# Mutating a nanobody against an IraD/Gp25-like protein

The target is an IraD/Gp25-like domain-containing protein from Betaproteobacteria.

Target sequence, possibly a single domain: MSSYTGMDAATGRAIHDDDHIRQSIARILTTPRGSRIERREFGSILPDLIDRPLNGKTRMQAMATTVMALAAWEPRIELTRVLLQTGTGAAAGALTIDIDARRRAGGQPLQFAIPLRS

Starting nanobody, numbered sequentially along the chain: EVQLVESGGGVVQPGGSLRLSCAASGFTFSDTIMYWYRQAAGIERELIASIDTDGGASYVDSVKGRFTISRDNSENTMYLQMNSLRAEDTGLYYCTAIWLNGEGLTLKVKRYWGQGTLVTVSS

In silico complex, binder last:
Amino acid sequence: MSSYTGMDAATGRAIHDDDHIRQSIARILTTPRGSRIERREFGSILPDLIDRPLNGKTRMQAMATTVMALAAWEPRIELTRVLLQTGTGAAAGALTIDIDARRRAGGQPLQFAIPLRS
Amino acid sequence: EVQLVESGGGVVQPGGSLRLSCAASGFTFSDTIMYWYRQAAGIERELIASIDTDGGASYVDSVKGRFTISRDNSENTMYLQMNSLRAEDTGLYYCTAIWLNGEGLTLKVKRYWGQGTLVTVSS
């Protein structure tokens, strides 16, 4: 019994891989470093940084921390741009990190928006 | 115009030491985050150490206590001192640099890779 291969399998794998990459990014950014016994280096200091008031300096530090953590723990992408989005009005205090990247294999552009605080 | 060139790889006996260098050119070295990765045959590249723009270093557990990452901004060079080498440390060692550029509220990111230097630990 032959399976469906080629275009559908490739498309399905690419979409599935993007979901896995998004889940990995979210886990890396929201896992406090040192919180896993088997992998104390895994995660980021981002949860600690966003508990503080954000100003221009700490906003840049949070974005640089995002780059460091993803470069360390998510090898399937190459980051190109990071933007920390803050909520307004009723959503004041909400934080989302917008990430532009390219898939390392093939160079496909990718974009993720990862909620950090609602 | 950015180049990263690794050197210092070679053949060493178990228990021995090597010092790898990663020489950078084409930009302000102090504005980069740098990493060492290694790749054994048939295995995906793995992170082993990182050093941030402020000199803060991190290591994966398998090399902690044996490897030391450092940087010399006056020489535009990052180093990896590898002590107590084991057969499992054999592989191609890559350096990589991430240049960060803030523009308004956005952080732009550019990553560069070296071509690697081979380390062989054999009895």
């Amino acid at each position: 019994m032959s399976s469906y291969t080629g275009m559908d399998a490739a498309t399905g794998r690419a979409i599935h891989d993007d979901d896995h990459i998004r889940q990995s990014i979210a886990r890396i950014l929201t896992t406090p470093r040192g919180s896993r016994i088997e992998r104390r280096e895994f995660g980021s200091i981002l949860p600690d940084l966003i508990d503080r008031p954000l100003n221009g300096k700490t906003r840049m530090q949070a974005m640089a921390t995002t780059v460091m953590a993803l470069a360390a723990w998510e090898p399937r992408i190459e980051l190109t741009r990071v933007l920390l989005q803050t909520g307004t009005g009723a959503a004041a205090g909400a934080l989302t990190i917008d990430i532009d990247a390219r898939r390392r294999a093939g160079g496909q552009p990718l974009q993720f928006a990862i909620p950090l605080r609602s | 115009e950015v180049q990263l060139v690794e050197s210092g790889g070679g053949v060493v006996q178990p228990g021995g030491s090597l010092r790898l260098s990663c020489a950078a050119s084409g930009f302000t070295f102090s504005d980069t985050i740098m990493y060492w990765y290694r790749q054994a045959a048939g295995i995906e590249r793995e992170l082993i150490a990182s050093i941030d723009t402020d000199g803060g270093a991190s290591y994966v557990d398998s090399v902690k206590g044996r490897f030391t990452i450092s940087r010399d901004n006056s020489e535009n060079t990052m180093y990896l001192q590898m002590n107590s080498l084991r057969a499992e440390d054999t592989g191609l060692y890559y350096c990589t640099a991430i240049w960060l550029n803030g523009e308004g509220l956005t952080l732009k990111v550019k990553r560069y890779w070296g071509q690697g230097t081979l380390v062989t630990v054999s009895s």

Every structure and binding outcome here is computed, not measured.

## Candidate 1: S58D/T106I/V109Y

Claim: S58D/T106I/V109Y binds better than the starting nanobody. Agree or disagree?

Prediction: Disagree; it binds far worse.

In the starting design, the binder's CDR3 residue V109 sits against target V67, L79 and T80 and forms a backbone hydrogen bond with T80. Binder T106 rests on target R81, while S58 in CDR2 has no steady partner. The variant cannot be placed reliably. Tyrosine may be too bulky at 109, but any of the mutations could be responsible.

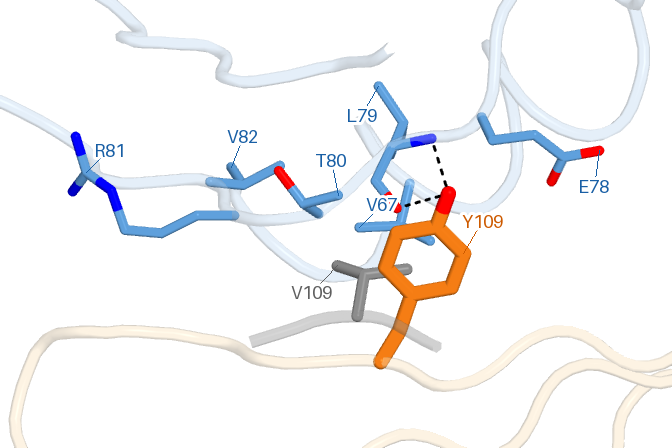
V109Y near target V67, L79 and T80, with the old side chain gray, the new one orange and target residues blue. Only one of the repeated predictions is pictured each time, with dashes for its possible hydrogen bonds; the text goes by what most predictions agree on, which may be fewer bonds.

## Candidate 2: L105E/K108Y/R111H

Would L105E/K108Y/R111H strengthen the binder's grip?

Prediction: Yes, it strengthens binding and becomes the running best.

All three mutations lie in CDR3. Binder R111 touches target A71 and E78 and hydrogen-bonds to the A71 backbone; histidine keeps E78 and bonds to the target's L79 backbone instead. Binder 108 stays against target R81, and 105 still only grazes target R59, M63 and L83. Less positive charge near those two arginines may help, though no mutation can take sole credit.

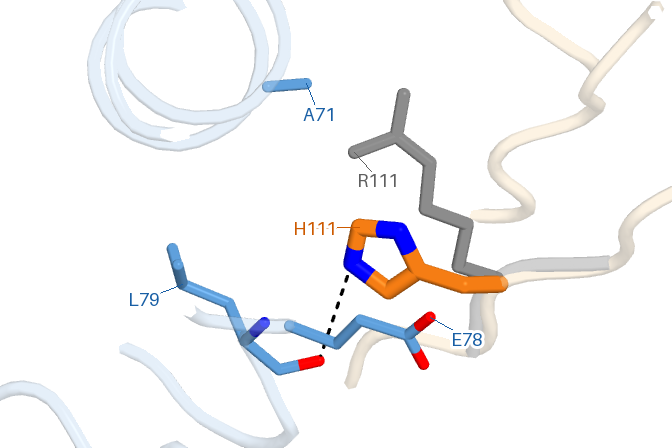
R111H beside target A71, E78 and L79.

## Candidate 3: Y35S/T106V/V109W

Is Y35S/T106V/V109W a worse binder than the running best?

Prediction: Yes, far worse.

The binder's Y35, in CDR1, hydrogen-bonds to the backbone of target M68 and covers A71 and A72. Serine probably cannot reach as far, and tryptophan may crowd the site that holds binder V109. T106V removes a hydroxyl beside target R81. With no dependable model of this complex, the cause stays uncertain.

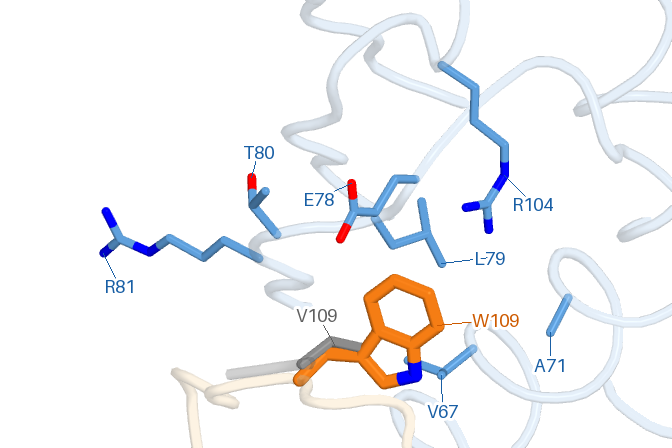
V109W with target V67, L79, T80 and R81.

## Candidate 4: S58D/T106G/L107V

What does S58D/T106G/L107V do to affinity?

Prediction: It lowers it sharply.

Binder L107 lies against M60, M63 and A64 on a target helix while its backbone pairs with target V82. Valine may be too short to span that gap. Glycine also removes the side chain touching target R81, and aspartate replaces a serine that skims target R33. No convincing bound arrangement emerges.

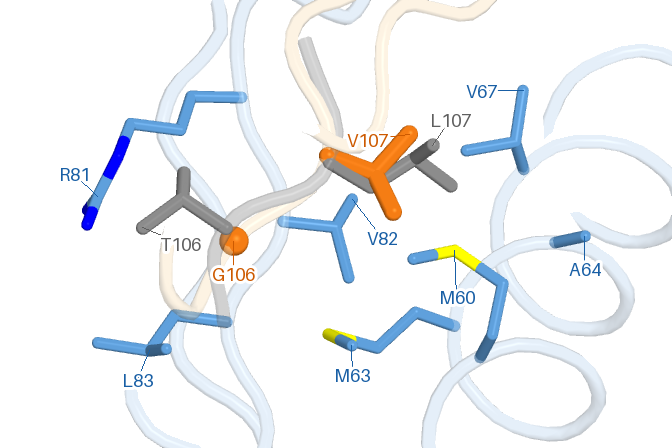
L107V and T106G with target M60, M63, A64, R81 and V82.

## Candidate 5: L107D

Does L107D lose or gain affinity relative to the running best?

Prediction: It loses a great deal.

This mutation isolates the binder leucine that meets target M60, M63 and A64. The variant has no trustworthy pose, plausibly because burying a charged aspartate among nonpolar side chains is costly.

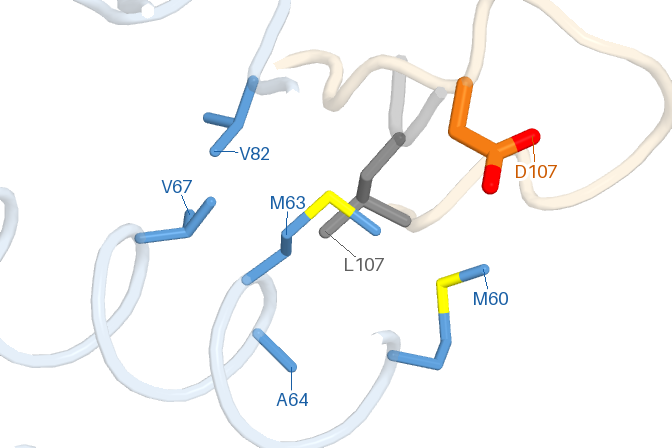
L107D laid onto the earlier design's pose, near target M60, M63 and A64.

## Candidate 6: S58R/L100M/N101R

Does S58R/L100M/N101R hold the target as well as before?

Prediction: Yes, and even better, so these mutations carry forward.

In CDR3, methionine keeps leucine's contacts with target A64 and V67, and its flexibility may improve the fit. Binder 101 has no steady partner before or after, and binder R58 sits near the like-charged target R33. Elsewhere, binder E44 gains a salt bridge to target R104, and binder I98 regains a contact with target A71 lost in candidate 2. The contacts do not single out a cause.

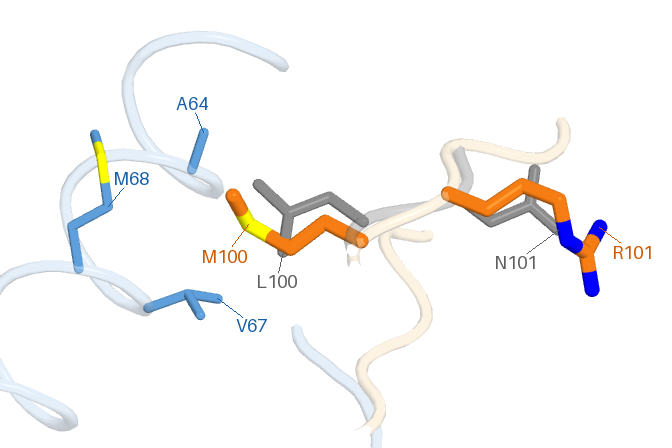
L100M and N101R with target A64, V67 and M68.

## Candidate 7: T106G

Claim: T106G binds better than the running best. Agree or disagree?

Prediction: Disagree; it is about equal, and threonine stays.

Glycine gives up the packing against target R81, and binder L107 loses touch with target M60. The threonine side chain therefore looks dispensable.

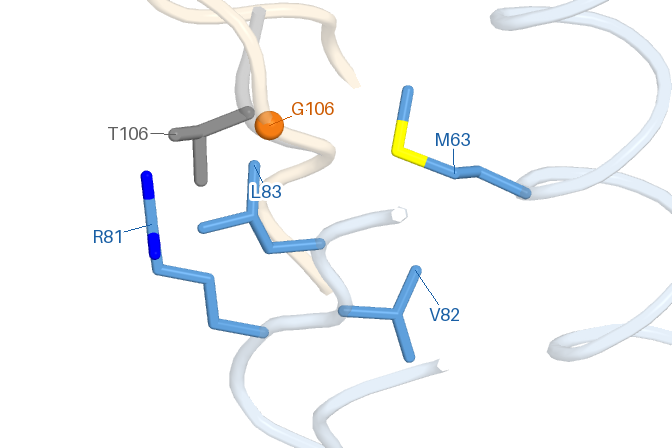
T106G near target M63, R81, V82 and L83.

## Candidate 8: M100F/E105L/V109I

Would M100F/E105L/V109I tighten the grip?

Prediction: No, it weakens it greatly.

Phenylalanine still meets target A64 and V67, and isoleucine adds target R81 and V82 to valine's contacts. But leucine removes the salt bridge that binder E105 makes with target R59 in the running best, and binder E44 loses its bridge to target R104. Lost charge pairs, crowding or both may outweigh the added contacts.

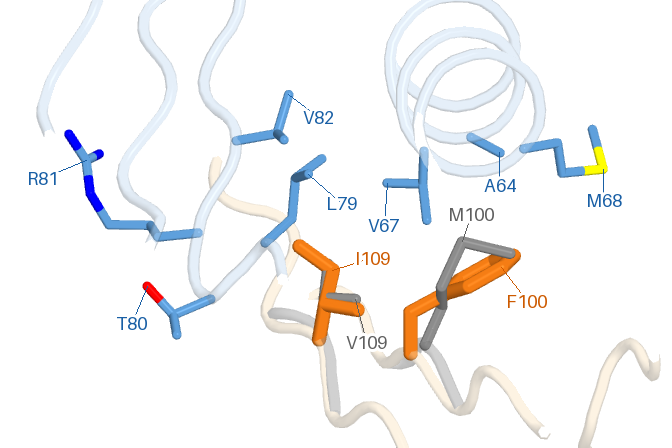
V109I and M100F with target A64, V67, L79 and V82.

## Candidate 9: I33F/R58D/V109Y

Is the nanobody a worse binder after I33F/R58D/V109Y?

Prediction: Yes, by a wide margin.

Phenylalanine enlarges the CDR1 residue touching target M68, aspartate reverses the charge near target R33, and tyrosine adds a ring near target V67 and L79. The variant cannot be positioned with confidence. It shares binder D58 and Y109 with candidate 1, making both suspect without separating them.

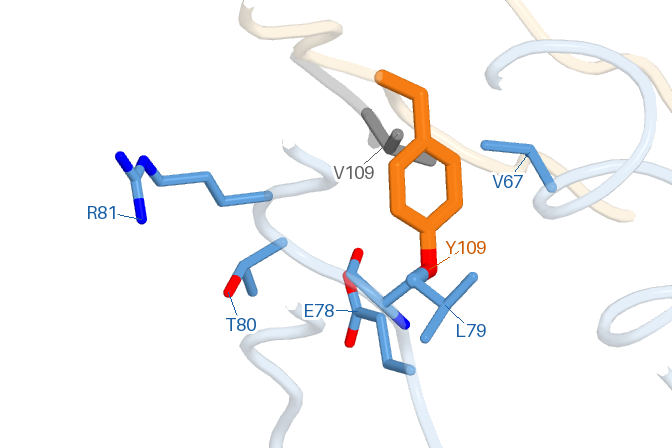
V109Y beside target V67, L79 and T80.

## Candidate 10: M100Q/T106G/H111R

What does M100Q/T106G/H111R do to affinity?

Prediction: It lowers it steeply.

Glutamine keeps target V67 but loses A64, and arginine again bonds to the target's A71 backbone. Binder Y35 loses its hydrogen bond to target M68 and its contact with A72. Glycine loosens the contact with target R81, but is neutral alone, so suspicion falls on the other two mutations.

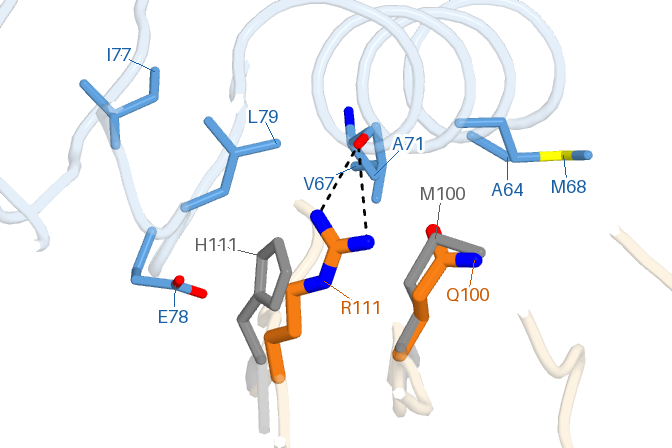
H111R and M100Q with target A64, V67, A71 and E78.

## Candidate 11: G102Q

Does G102Q gain or lose affinity?

Prediction: Neither, so the running best is unchanged.

This CDR3 glycine only brushes target M60, whereas glutamine settles against it. The extra contact apparently adds little.

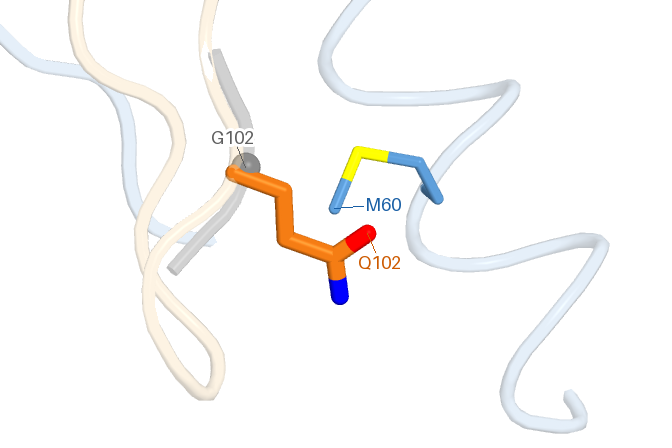
G102Q next to target M60.

## Candidate 12: I98V

Does I98V still hold onto the target as well?

Prediction: Yes, and better; it becomes the running best.

Isoleucine at this CDR3 position presses on target A71, while valine, one carbon smaller, only skims V67 and A71. Direct contacts do not explain the gain. One possibility is that less bulk lets neighbouring residues seat more comfortably on the target helix.

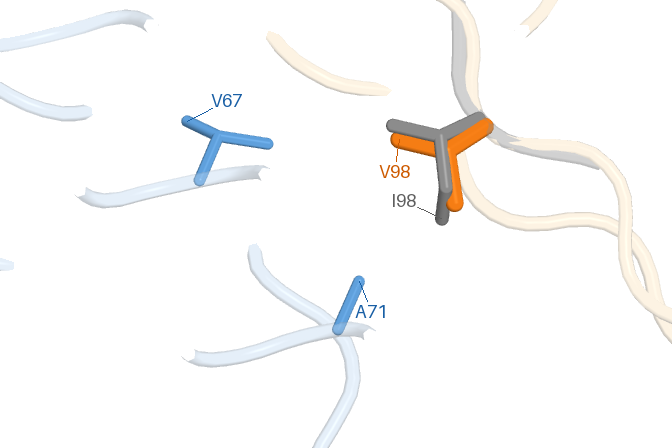
I98V with target V67 and A71.

## Candidate 13: R58N/M100Q/H111R

Claim: R58N/M100Q/H111R binds better than the running best. Agree or disagree?

Prediction: Disagree; it binds much worse.

In the running best, binder R58 lies against target R33 and forms a salt bridge with target E41. Asparagine gives up both, and binder K64 also loses its bridge to E41. Glutamine hardly reaches target A64 and V67, while arginine loses target E78 and L79 and bonds to the A71 backbone. M100Q/H111R recurs from candidate 10, suggesting that at least one of the pair is harmful.

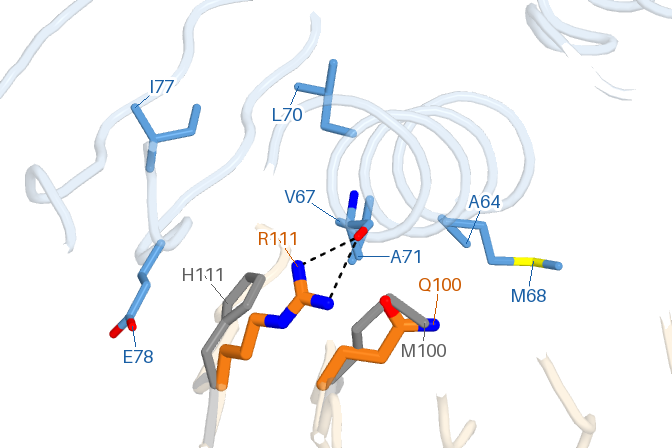
H111R and M100Q near target A64, V67, A71 and E78.

## Candidate 14: G102P

Would G102P strengthen the grip?

Prediction: No, binding stays roughly where it is, and glycine is kept.

Proline makes fuller contact with target M60. Binder Y37 gains a hydrogen bond to the target's A72 backbone, while binder H111 loses its bond to target L79. These changes may offset each other.

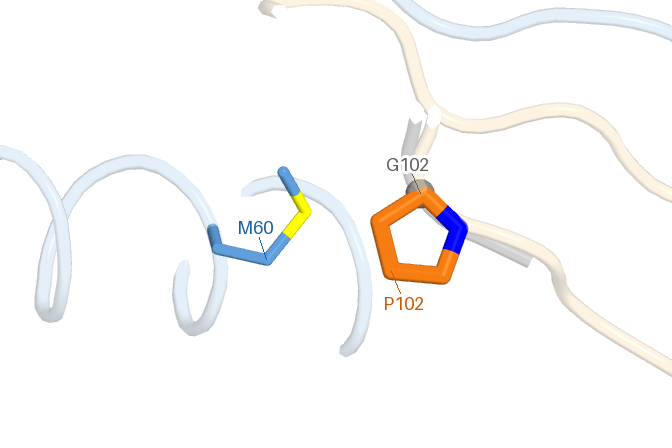
G102P beside target M60.

## Candidate 15: G102S/G104L/V109M

Is G102S/G104L/V109M a worse binder than the running best?

Prediction: Yes, much worse.

Both binder glycines graze target M60; serine now rests on it, while leucine finds no steady partner. Methionine keeps valine's contacts and adds target R81 and V82. However, binder Y35 loses its hold on target M68 and A72, and binder E44 its bridge to target R104. A longer side chain at 109 may shift the whole nanobody, though the glycine mutations could also reshape CDR3.

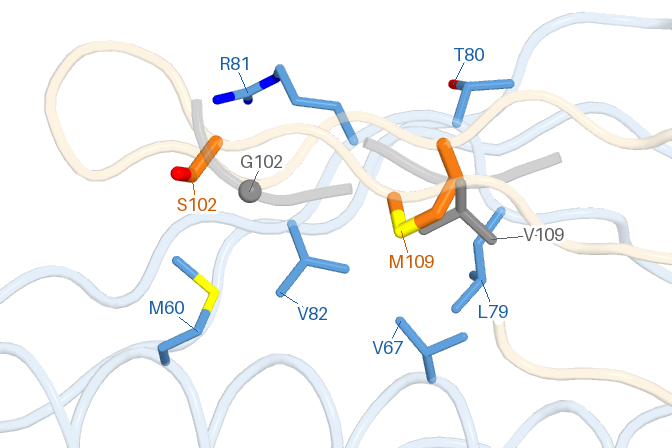
V109M and G102S with target M60, V67, L79 and V82.

## Candidate 16: Y59K/V98L/L107V

What does Y59K/V98L/L107V do to affinity?

Prediction: It lowers it severely.

Valine at 107 keeps target M63 and the backbone bond to V82 but loses M60 and A64. Leucine at 98 adds bulk against target V67, M68 and A71, where trimming helps in candidate 12. Either could hurt. Binder 59, in CDR2, makes only glancing contact with target E41 before and after.

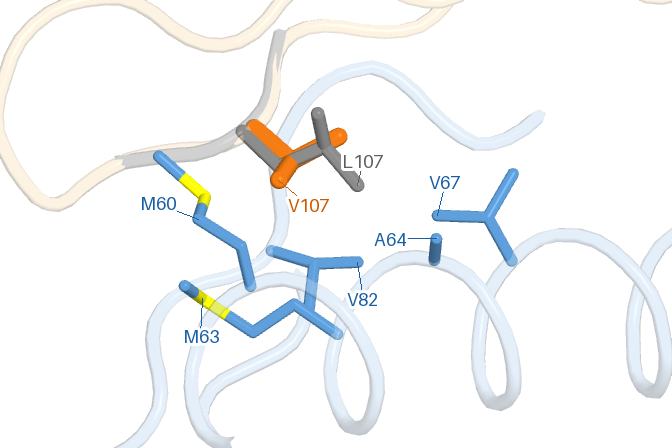
L107V with target M60, M63, A64 and V82.

## Candidate 17: Y35E

Does Y35E lose or gain affinity relative to the running best?

Prediction: It loses affinity.

Glutamate retains target A71 but loses A72 and the hydrogen bond to the M68 backbone. Binder Y37 also loses its bond to target A71, and binder E44 its bridge to target R104. A carboxylate probably cannot replace tyrosine's broad ring and hydrogen-donating hydroxyl.

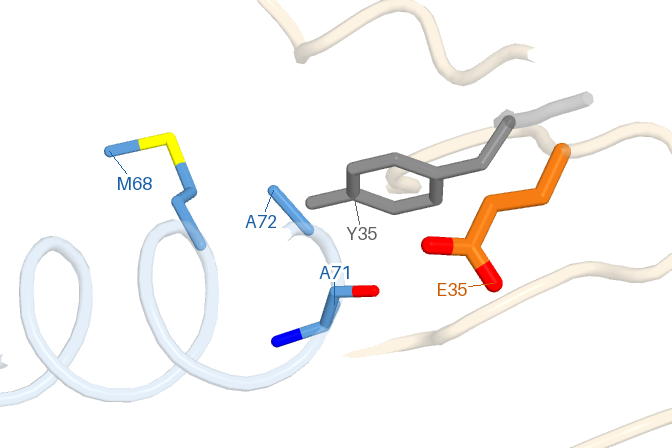
Y35E beside target M68, A71 and A72.

## The final design: S58R/I98V/L100M/N101R/L105E/K108Y/R111H

The overall best is candidate 12, which also carries the mutations of candidates 2 and 6. It is predicted to bind far better than the starting nanobody, with a confidently modelled interface.

Final sequence: EVQLVESGGGVVQPGGSLRLSCAASGFTFSDTIMYWYRQAAGIERELIASIDTDGGARYVDSVKGRFTISRDNSENTMYLQMNSLRAEDTGLYYCTAVWMRGEGETLYVKHYWGQGTLVTVSS

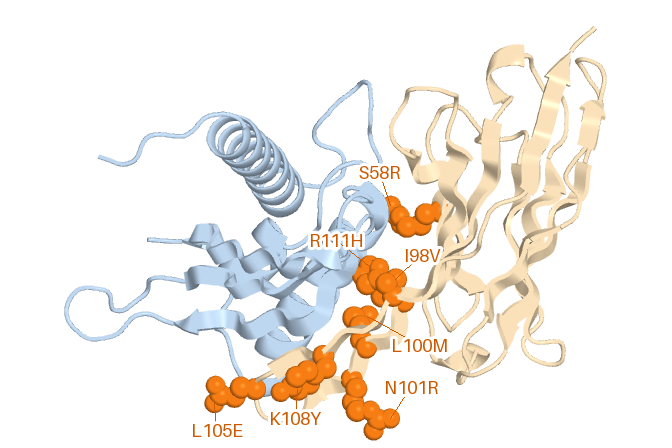
The final complex, with the target pale blue, the binder pale orange and side chains that differ from the start as orange spheres.

## What this target wants from a binder

The predictions favor a CDR3 that pairs its backbone with the target strand at T80 and V82 while laying nonpolar side chains on the neighbouring helix. On the binder, that means leucine at 107, valine at 109, methionine at 100 and a compact valine at 98. Binder Y35 and Y37 add hydrogen bonds to the helix backbone, and H111 and W113 bond to target L79 and E78, respectively.

Around this core, the favored design pairs charges: binder E105 with target R59, binder E44 with target R104, and binder R58 and K64 with target E41. Binder positions 102 and 106 tolerate the single mutations tried.

The clearest things to avoid are acidic replacements for binder L107 and Y35. The predictions also disfavor larger residues at 109, valine at 107, aspartate at 58 and M100Q/H111R, although these appear only alongside other mutations. Throughout, predicted binding seems to depend more on a side chain's fit than on how much of the target it touches.